The target was a bacterial alpha-L-rhamnosidase C-terminal domain-containing protein, and the starting design was a 121-residue nanobody, numbered sequentially along its chain.

Target sequence: MVRRSHTYVLALNELWSGEFESEPYEVSWAGEALIFVRTLWSEGLETAQARVQISPDGVHWCDEGSIVELVPAPGMTFQRVDRFGGWLRLAGTLPAGASVKAIAYVVAKE

Starting design: QVQLQESGGGLVQPGGSLRLSCAASGRIFSDNGMSWFRQAPGKEREFVAVAFSDDGSTFYADSVQGRFTVSRDDAKNTVYLQMNSLKPEDTAVYYCAIIRSSRSRNGRPYWGQGTQVTVSS

Structure prediction before any mutation:
């Protein structure tokens, strides 16, 4: 059986600094997903990560436990997640003085 | 250090098929994702497919779903991409990549040098 898949954009050329969060997307139809983060440019970045967060309602969030490493520009990383419910997003906190411009997206499948 | 070597690219007519191979050597993470990306001239490198070692799970980009099949031979540390029903839009350099597939440890993929696939009549 061919599984359906769909790509959602979590961040499009967004500037992240300090505390950040991506757009949330409802993915209750999916069983697995890949989350990609591409770093277009960066300043002051040493070691940082985005945390995968899940939510039942798009409002109240908890950490799912997976991370996506934020690498200095130019760079890309991706991470698989498969234990989630209704909603996904990325969230994190960058060190003082650090910033990144990012593209992030999710490839979800049934 | 991981070394990746792609092979199997070439020229094919629309509707045709190709099978790409990528052999990995060196120290390879036991839990990994072996993957394919592609880059057309003037465009950004884009994800094509990945196969994970731990449970055999596979993912495909929307544009190749149903036409391409990724598979692995772990005895040979090799990932394959079977490309069927090829279209001119599939023309690109295809890159193999391997990434650690740990939930709490993630990092930059290791990349191969690429193999050219050209779909033209």

The nanobody lay across the target's strands. Binder F37, F47, F52 and F59 covered a hydrophobic patch including target L34, F36 and M76. Binder E44 paired with target R38, and CDR2 residues D54 and D55 with target R80, while CDR3 reached target V71, F78 and Q79. All structures and effects on binding were computational predictions, not measurements. Each mutant was made from and compared with the baseline, the best design up to that point.

## Mutant 1

Binding after I99W+R103H+N106W+P109W was predicted to be worse than that of the baseline. Binder I99 had rested against target F78, while the other three CDR3 residues only grazed the target. No reliable pose emerged, and three added tryptophans may have crowded the loop.

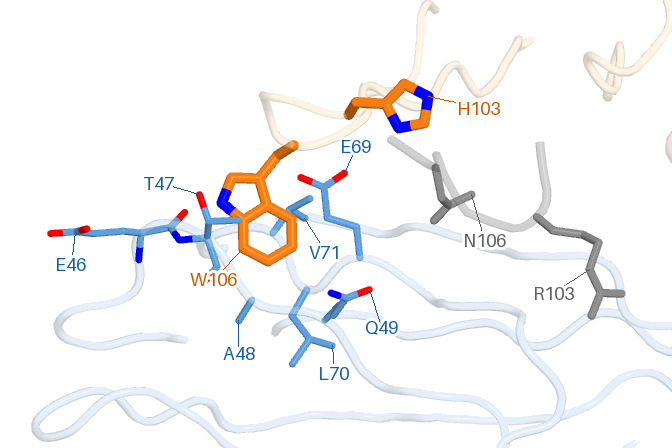
N106W and R103H laid onto the earlier pose near target E69 and V71, with old side chains gray, new ones orange and target residues blue. Here and below, any dashes link polar atoms that lie close in one sampled model; a bond that most other predictions lack is treated as absent in the text.

## Mutant 2

The binder bearing S57D+I99L+N106Q+P109A far outperformed the baseline in the model and replaced it. Binder L99 reached target F36 and M76 as well as F78, suggesting that leucine's shape suited this hydrophobic patch. D57, although near target E32, took over the salt bridge to R80 from D54 and D55. Q106 and A109 made no lasting contact, but binder R100 gained a salt bridge to target E69 and a backbone hydrogen bond with F78. The individual contributions could not be separated.

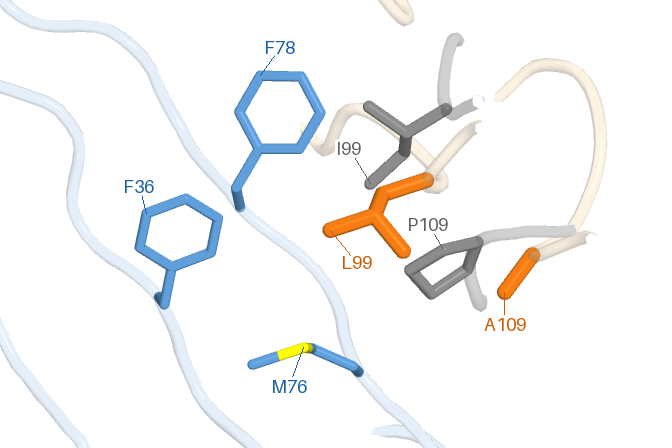
I99L and P109A near target F36, M76 and F78, with the old binder laid onto the new pose.

## Mutant 3

Modeling suggested that, upon D57F+T58Y+L99G+S102D, the binder lost much of its affinity, and its placement became uncertain. The substitutions removed the charge that paired with target R80 and the leucine covering F36, M76 and F78. Binder S102 had hydrogen-bonded to the backbone of target E69 and F78, where aspartate might be repelled by E69.

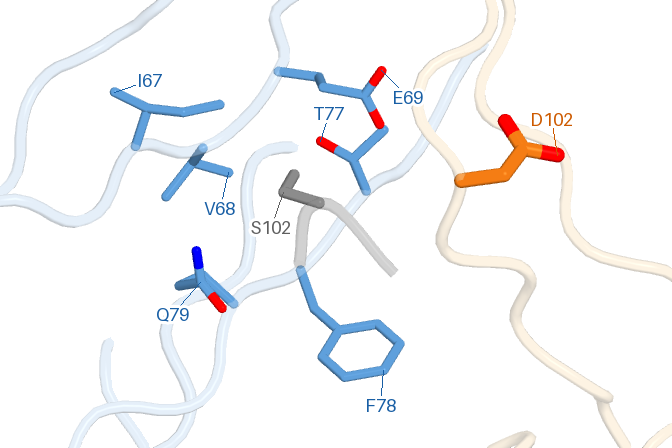
S102D laid onto the earlier pose near target I67, E69, F78 and Q79.

## Mutant 4

The F29S+D57S+Q106D+A109P mutant was expected to bind far less tightly than the baseline. Binder S57 gave up the salt bridge to target R80, and the returning bridges from D54 and D55 apparently did not compensate. P109 settled against target M76, which binder L99 no longer reached, and R100 lost target E69. S29 stayed clear of the target, and D106 only brushed V71.

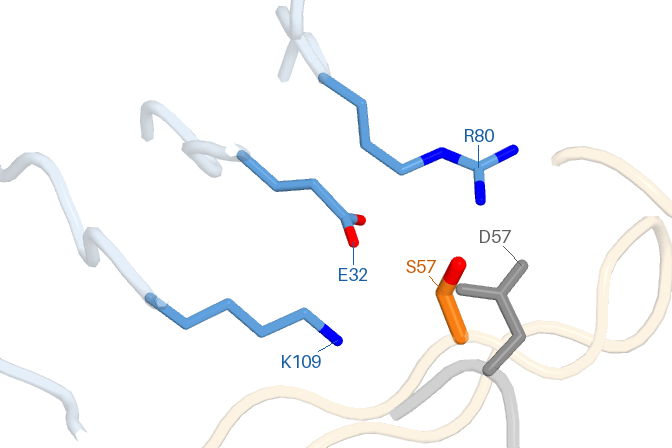
D57S near target E32, R80 and K109.

## Mutant 5

N32Y+G56D+D57S+L99I was classified by the prediction as strongly affinity-reducing. Binder N32 and G56 had contributed little contact, whereas the two reversions removed an acid beside target R80 and the leucine spanning F36, M76 and F78. The reversions offered a plausible explanation, but the pose was too uncertain to confirm it.

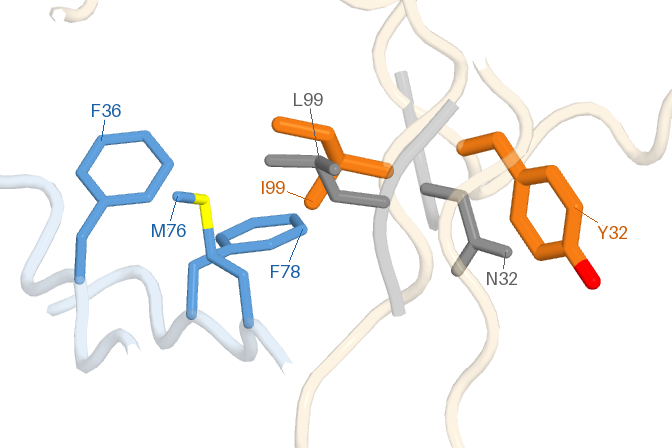
L99I and N32Y near target F36, M76 and F78.

## Mutant 6

With F59L+L99F, engagement with the target was predicted to be severely impaired. Binder F59 in CDR2 had lain across target E32, A33, L34 and K109. Leucine would offer less flat surface there, while phenylalanine added bulk at binder position 99. No dependable pose was obtained.

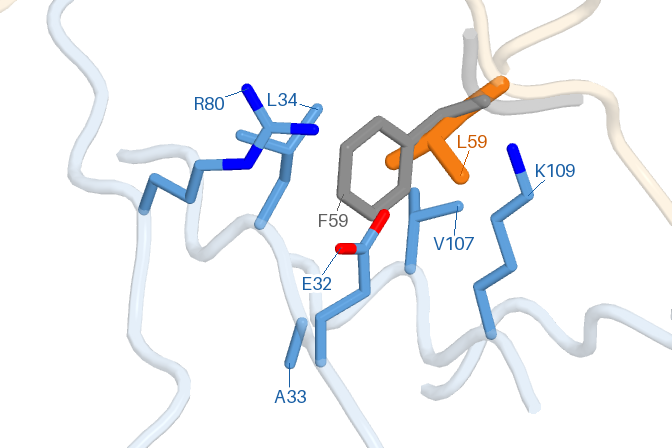
F59L near target E32, A33, L34 and K109.

## Mutant 7

Computed binding after F59Y+R105Y was far worse than that of the baseline. Binder Y59 kept the ring's contacts, reached target V107 and hydrogen-bonded to E32. In CDR3, R105 had lain along target I67 and E69, but Y105 scarcely met E69. Losing a cation near that acid may have mattered, although a cost from the hydroxyl at position 59 could not be excluded.

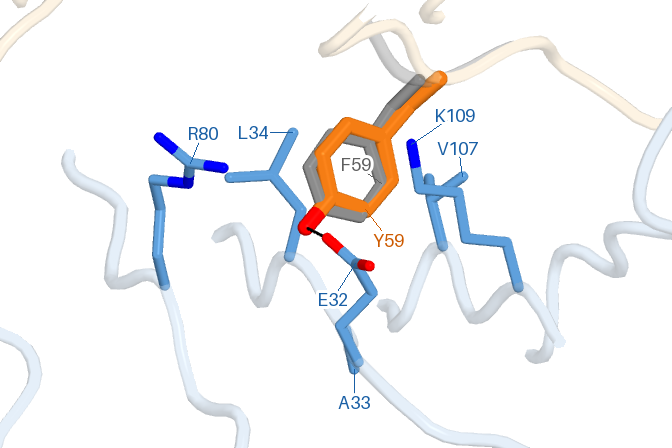
F59Y near target E32, L34, V107 and K109.

## Mutant 8

The binder bearing F59I+S102R fell far short of the baseline in the model and could not be placed reliably. Isoleucine removed the ring over target L34. Arginine probably fitted poorly where the small binder S102 had nestled among target I67, E69 and Q79.

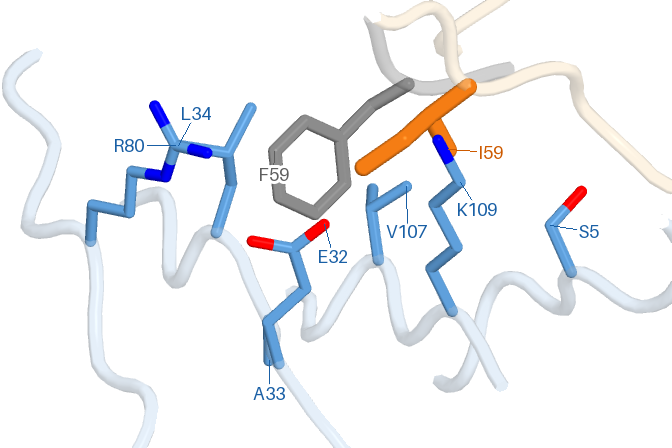
F59I near target E32, A33, L34 and K109.

## Mutant 9

Modeling suggested that the binder lost affinity upon D57R+T58F. Binder R57 paired with target E32 instead of R80, which passed to D54 and D55, and F58 kept the backbone hydrogen bond to target K109. Elsewhere, binder R45 came close to the like-charged target R38. Relieving the apparent repulsion with E32 thus brought no net benefit in this combination.

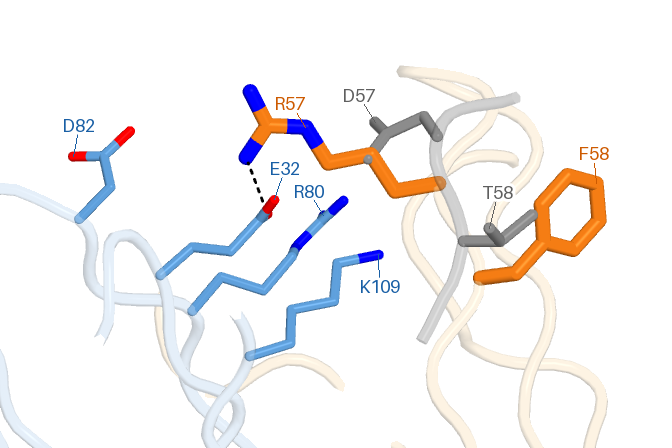
D57R and T58F near target E32, R80 and K109.

## Mutant 10

The R100T+S104G mutant was expected to bind more tightly than the baseline and became the new one. Binder T100 gave up arginine's bonds to target E69 and F78 and, like G104, only skimmed F78. However, binder D54 and D55 regained target R80, and D57 added a salt bridge to K109.

CDR3 also sat differently, with binder R105 now beside target R80 and D82, G107 bonded to the F78 backbone, and R108 paired with E69. The smaller residues may have helped indirectly by letting the loop settle.

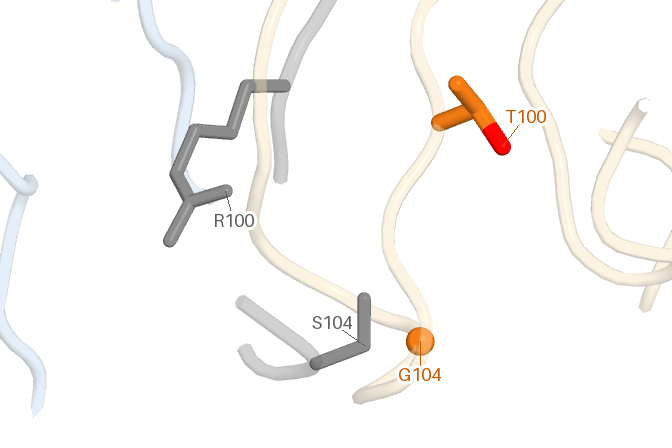
R100T and S104G, with the old binder laid onto the new pose and no target residue close enough to draw.

## Mutant 11

T100V+G104L was computationally classified as affinity-reducing. Neither CDR3 position made substantial contact before or after. Nevertheless, target R80 lost its salt bridges to binder D54 and D55 and its backbone hydrogen bond with R105, consistent with an effect on loop shape.

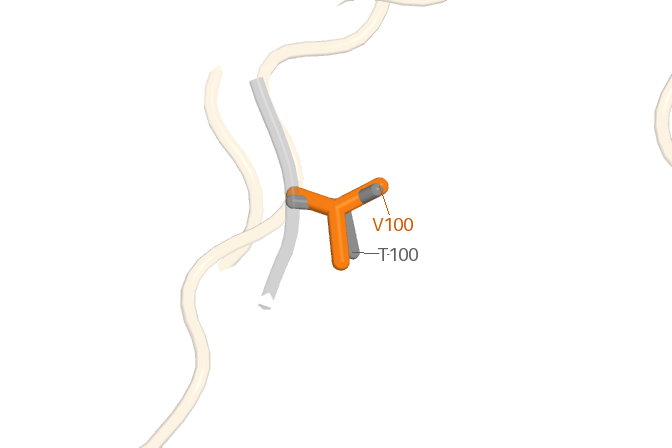
T100V, with no target residue close enough to draw.

## Mutant 12

With D55E+L99F+G107A+R108K, engagement was predicted to be greatly impaired. Binder F99 added contact with target M76, but E55 lost R80, A107 lost the backbone hydrogen bond with F78, and K108 lost E69 and V71. Preserving charge was not enough here to preserve either salt bridge.

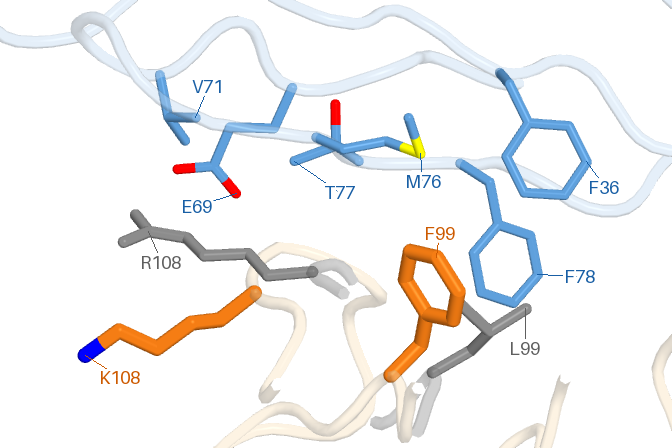
L99F and R108K near target F36, E69, V71, M76 and F78.

## Mutant 13

Predicted binding after D54E+G107N was worse than that of the baseline. Binder N107 still hydrogen-bonded to the backbone of target F78, but the backbone-to-backbone pairing made by glycine was gone. The longer E54 left target R80, and binder D55 and D57 lost bridges to R80 and K109, respectively, suggesting a geometrically sensitive acidic cluster.

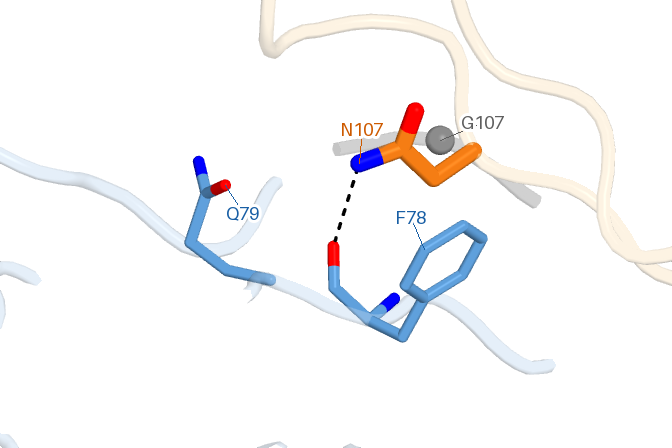
G107N near target F78 and Q79.

## Mutant 14

The binder bearing L99I+R108F greatly underperformed the baseline in the model. Binder I99 retained target F36 and F78, whereas F108 could not replace the salt bridge to E69 and also left V71. Binder R105 detached from target R80. The contacts pointed to the lost arginine, although it was not tested alone.

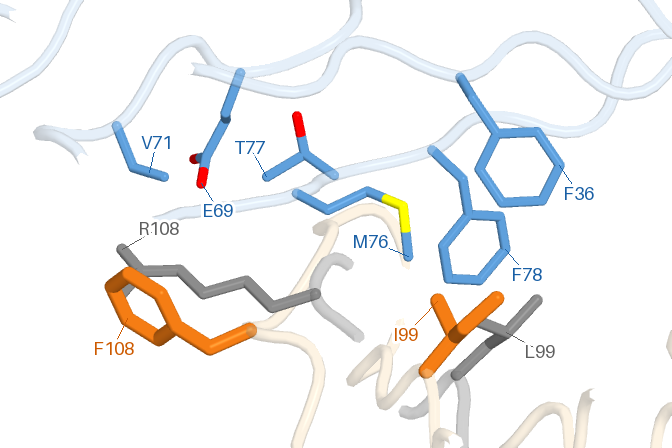
R108F and L99I near target F36, E69, V71 and F78.

## Mutant 15

Modeling suggested a large loss of affinity upon F52W+F59Q+R105H+R108W, with no trustworthy pose. The substitutions altered both CDR2 rings over target L34 and removed the CDR3 arginines paired with target D82 and E69. Any of these could have contributed.

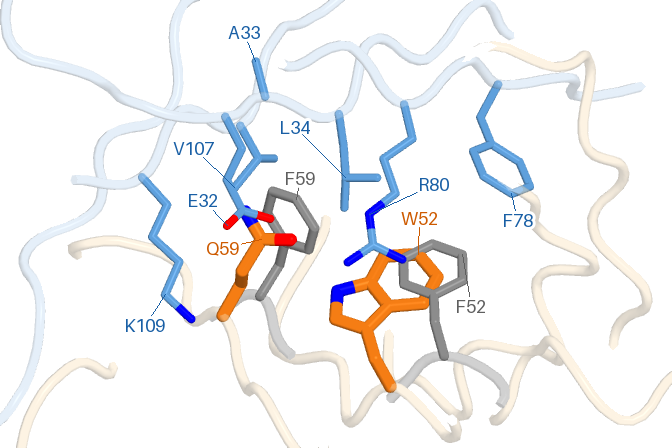
F59Q and F52W near target L34, F78, R80 and K109.

## Mutant 16

The F52E+R108K mutant was expected to bind much less tightly than the baseline. Binder F52 had leaned on target L34 and R80, so glutamate would bring charge against a hydrophobic residue and add to an already acidic loop. Lysine again replaced the arginine serving target E69. The pose remained unresolved.

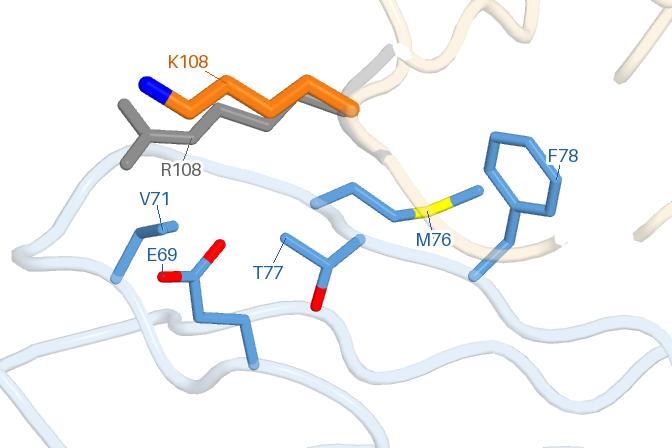
R108K near target E69, V71 and M76.

## Mutant 17

F59M+G104S+G107F+R108N was classified by the model as strongly affinity-reducing. It removed the ring over target L34, the cation at target E69 and two CDR3 glycines, one of them bonded to the F78 backbone. Without a reliable pose, these effects could not be distinguished.

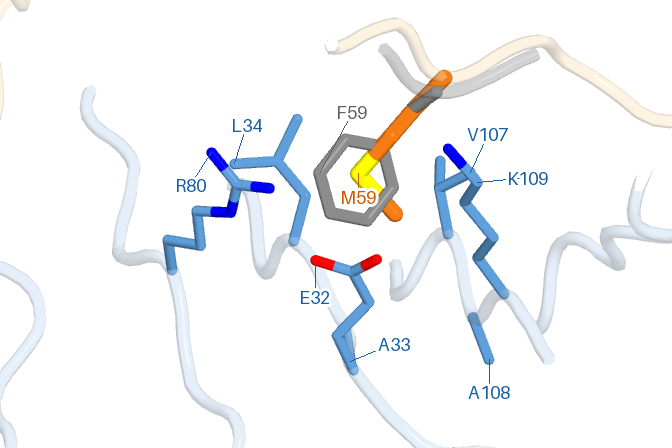
F59M near target E32, L34, V107 and K109.

## Mutant 18

With F59R+R105N, engagement was predicted to be severely impaired, and the binder's position was uncertain. Binder R59 would bring positive charge to a partly hydrophobic site beside target K109, while neutral N105 could not keep the salt bridge to target D82.

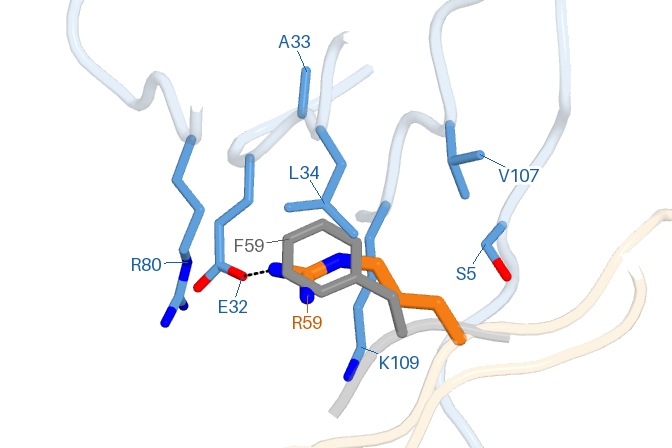
F59R near target E32, L34, V107 and K109.

## Mutant 19

Computed binding after F52W+D54F+D55R+G104P was far worse than that of the baseline. Two CDR2 acids paired with target R80 were removed, one for a like charge, and the ring beside them was enlarged. Proline may also have constrained CDR3, but no convincing pose was available to show this.

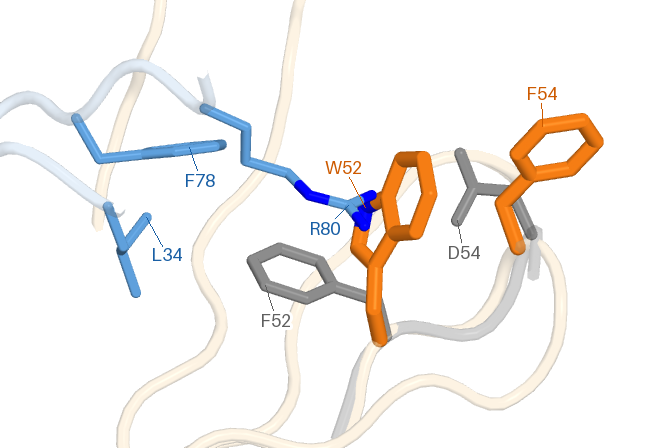
F52W and D54F laid onto the earlier pose near target L34, F78 and R80.

## The final design and the target's preferences

Mutant 10 was the best design overall, carrying S57D+I99L+R100T+S104G+N106Q+P109A. Its interface was modeled with confidence, and it was predicted to bind far better than the starting design.

Final design: QVQLQESGGGLVQPGGSLRLSCAASGRIFSDNGMSWFRQAPGKEREFVAVAFSDDGDTFYADSVQGRFTVSRDDAKNTVYLQMNSLKPEDTAVYYCAILTSSRGRQGRAYWGQGTQVTVSS

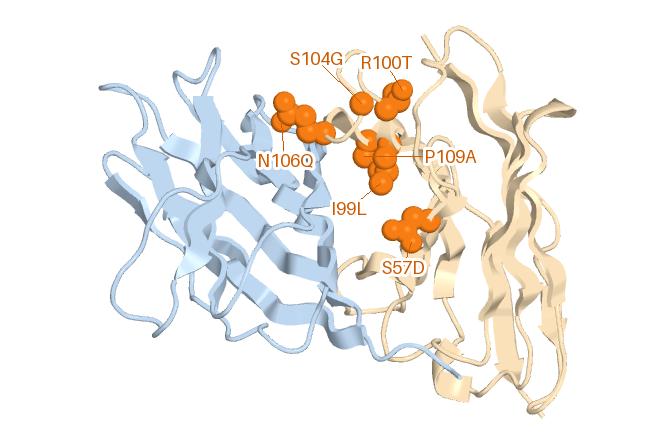
The whole final complex, with the target pale blue, the binder pale orange and side chains that differ from the start shown as orange spheres.

Because substitutions were always combined, preferences at single positions remained inferences. The predictions favored hydrophobic cover of target L34, F36, M76 and F78 by binder F37, F47, F52, F59 and L99. They favored short acids at binder positions 54, 55 and 57 facing target R80, with D57 also reaching K109, and retained binder E44 opposite target R38.

In CDR3, they favored arginines at 105 and 108 for target D82 and E69, and G107 and A109 pairing with the backbone of target F78 and M76. Compact residues at binder positions 100, 102 and 104 appeared to suit the loop. The changes to avoid, on these predictions, were replacing binder F59 or L99, lengthening or removing the CDR2 acids, exchanging R105 or R108, and adding bulk at the CDR3 glycines.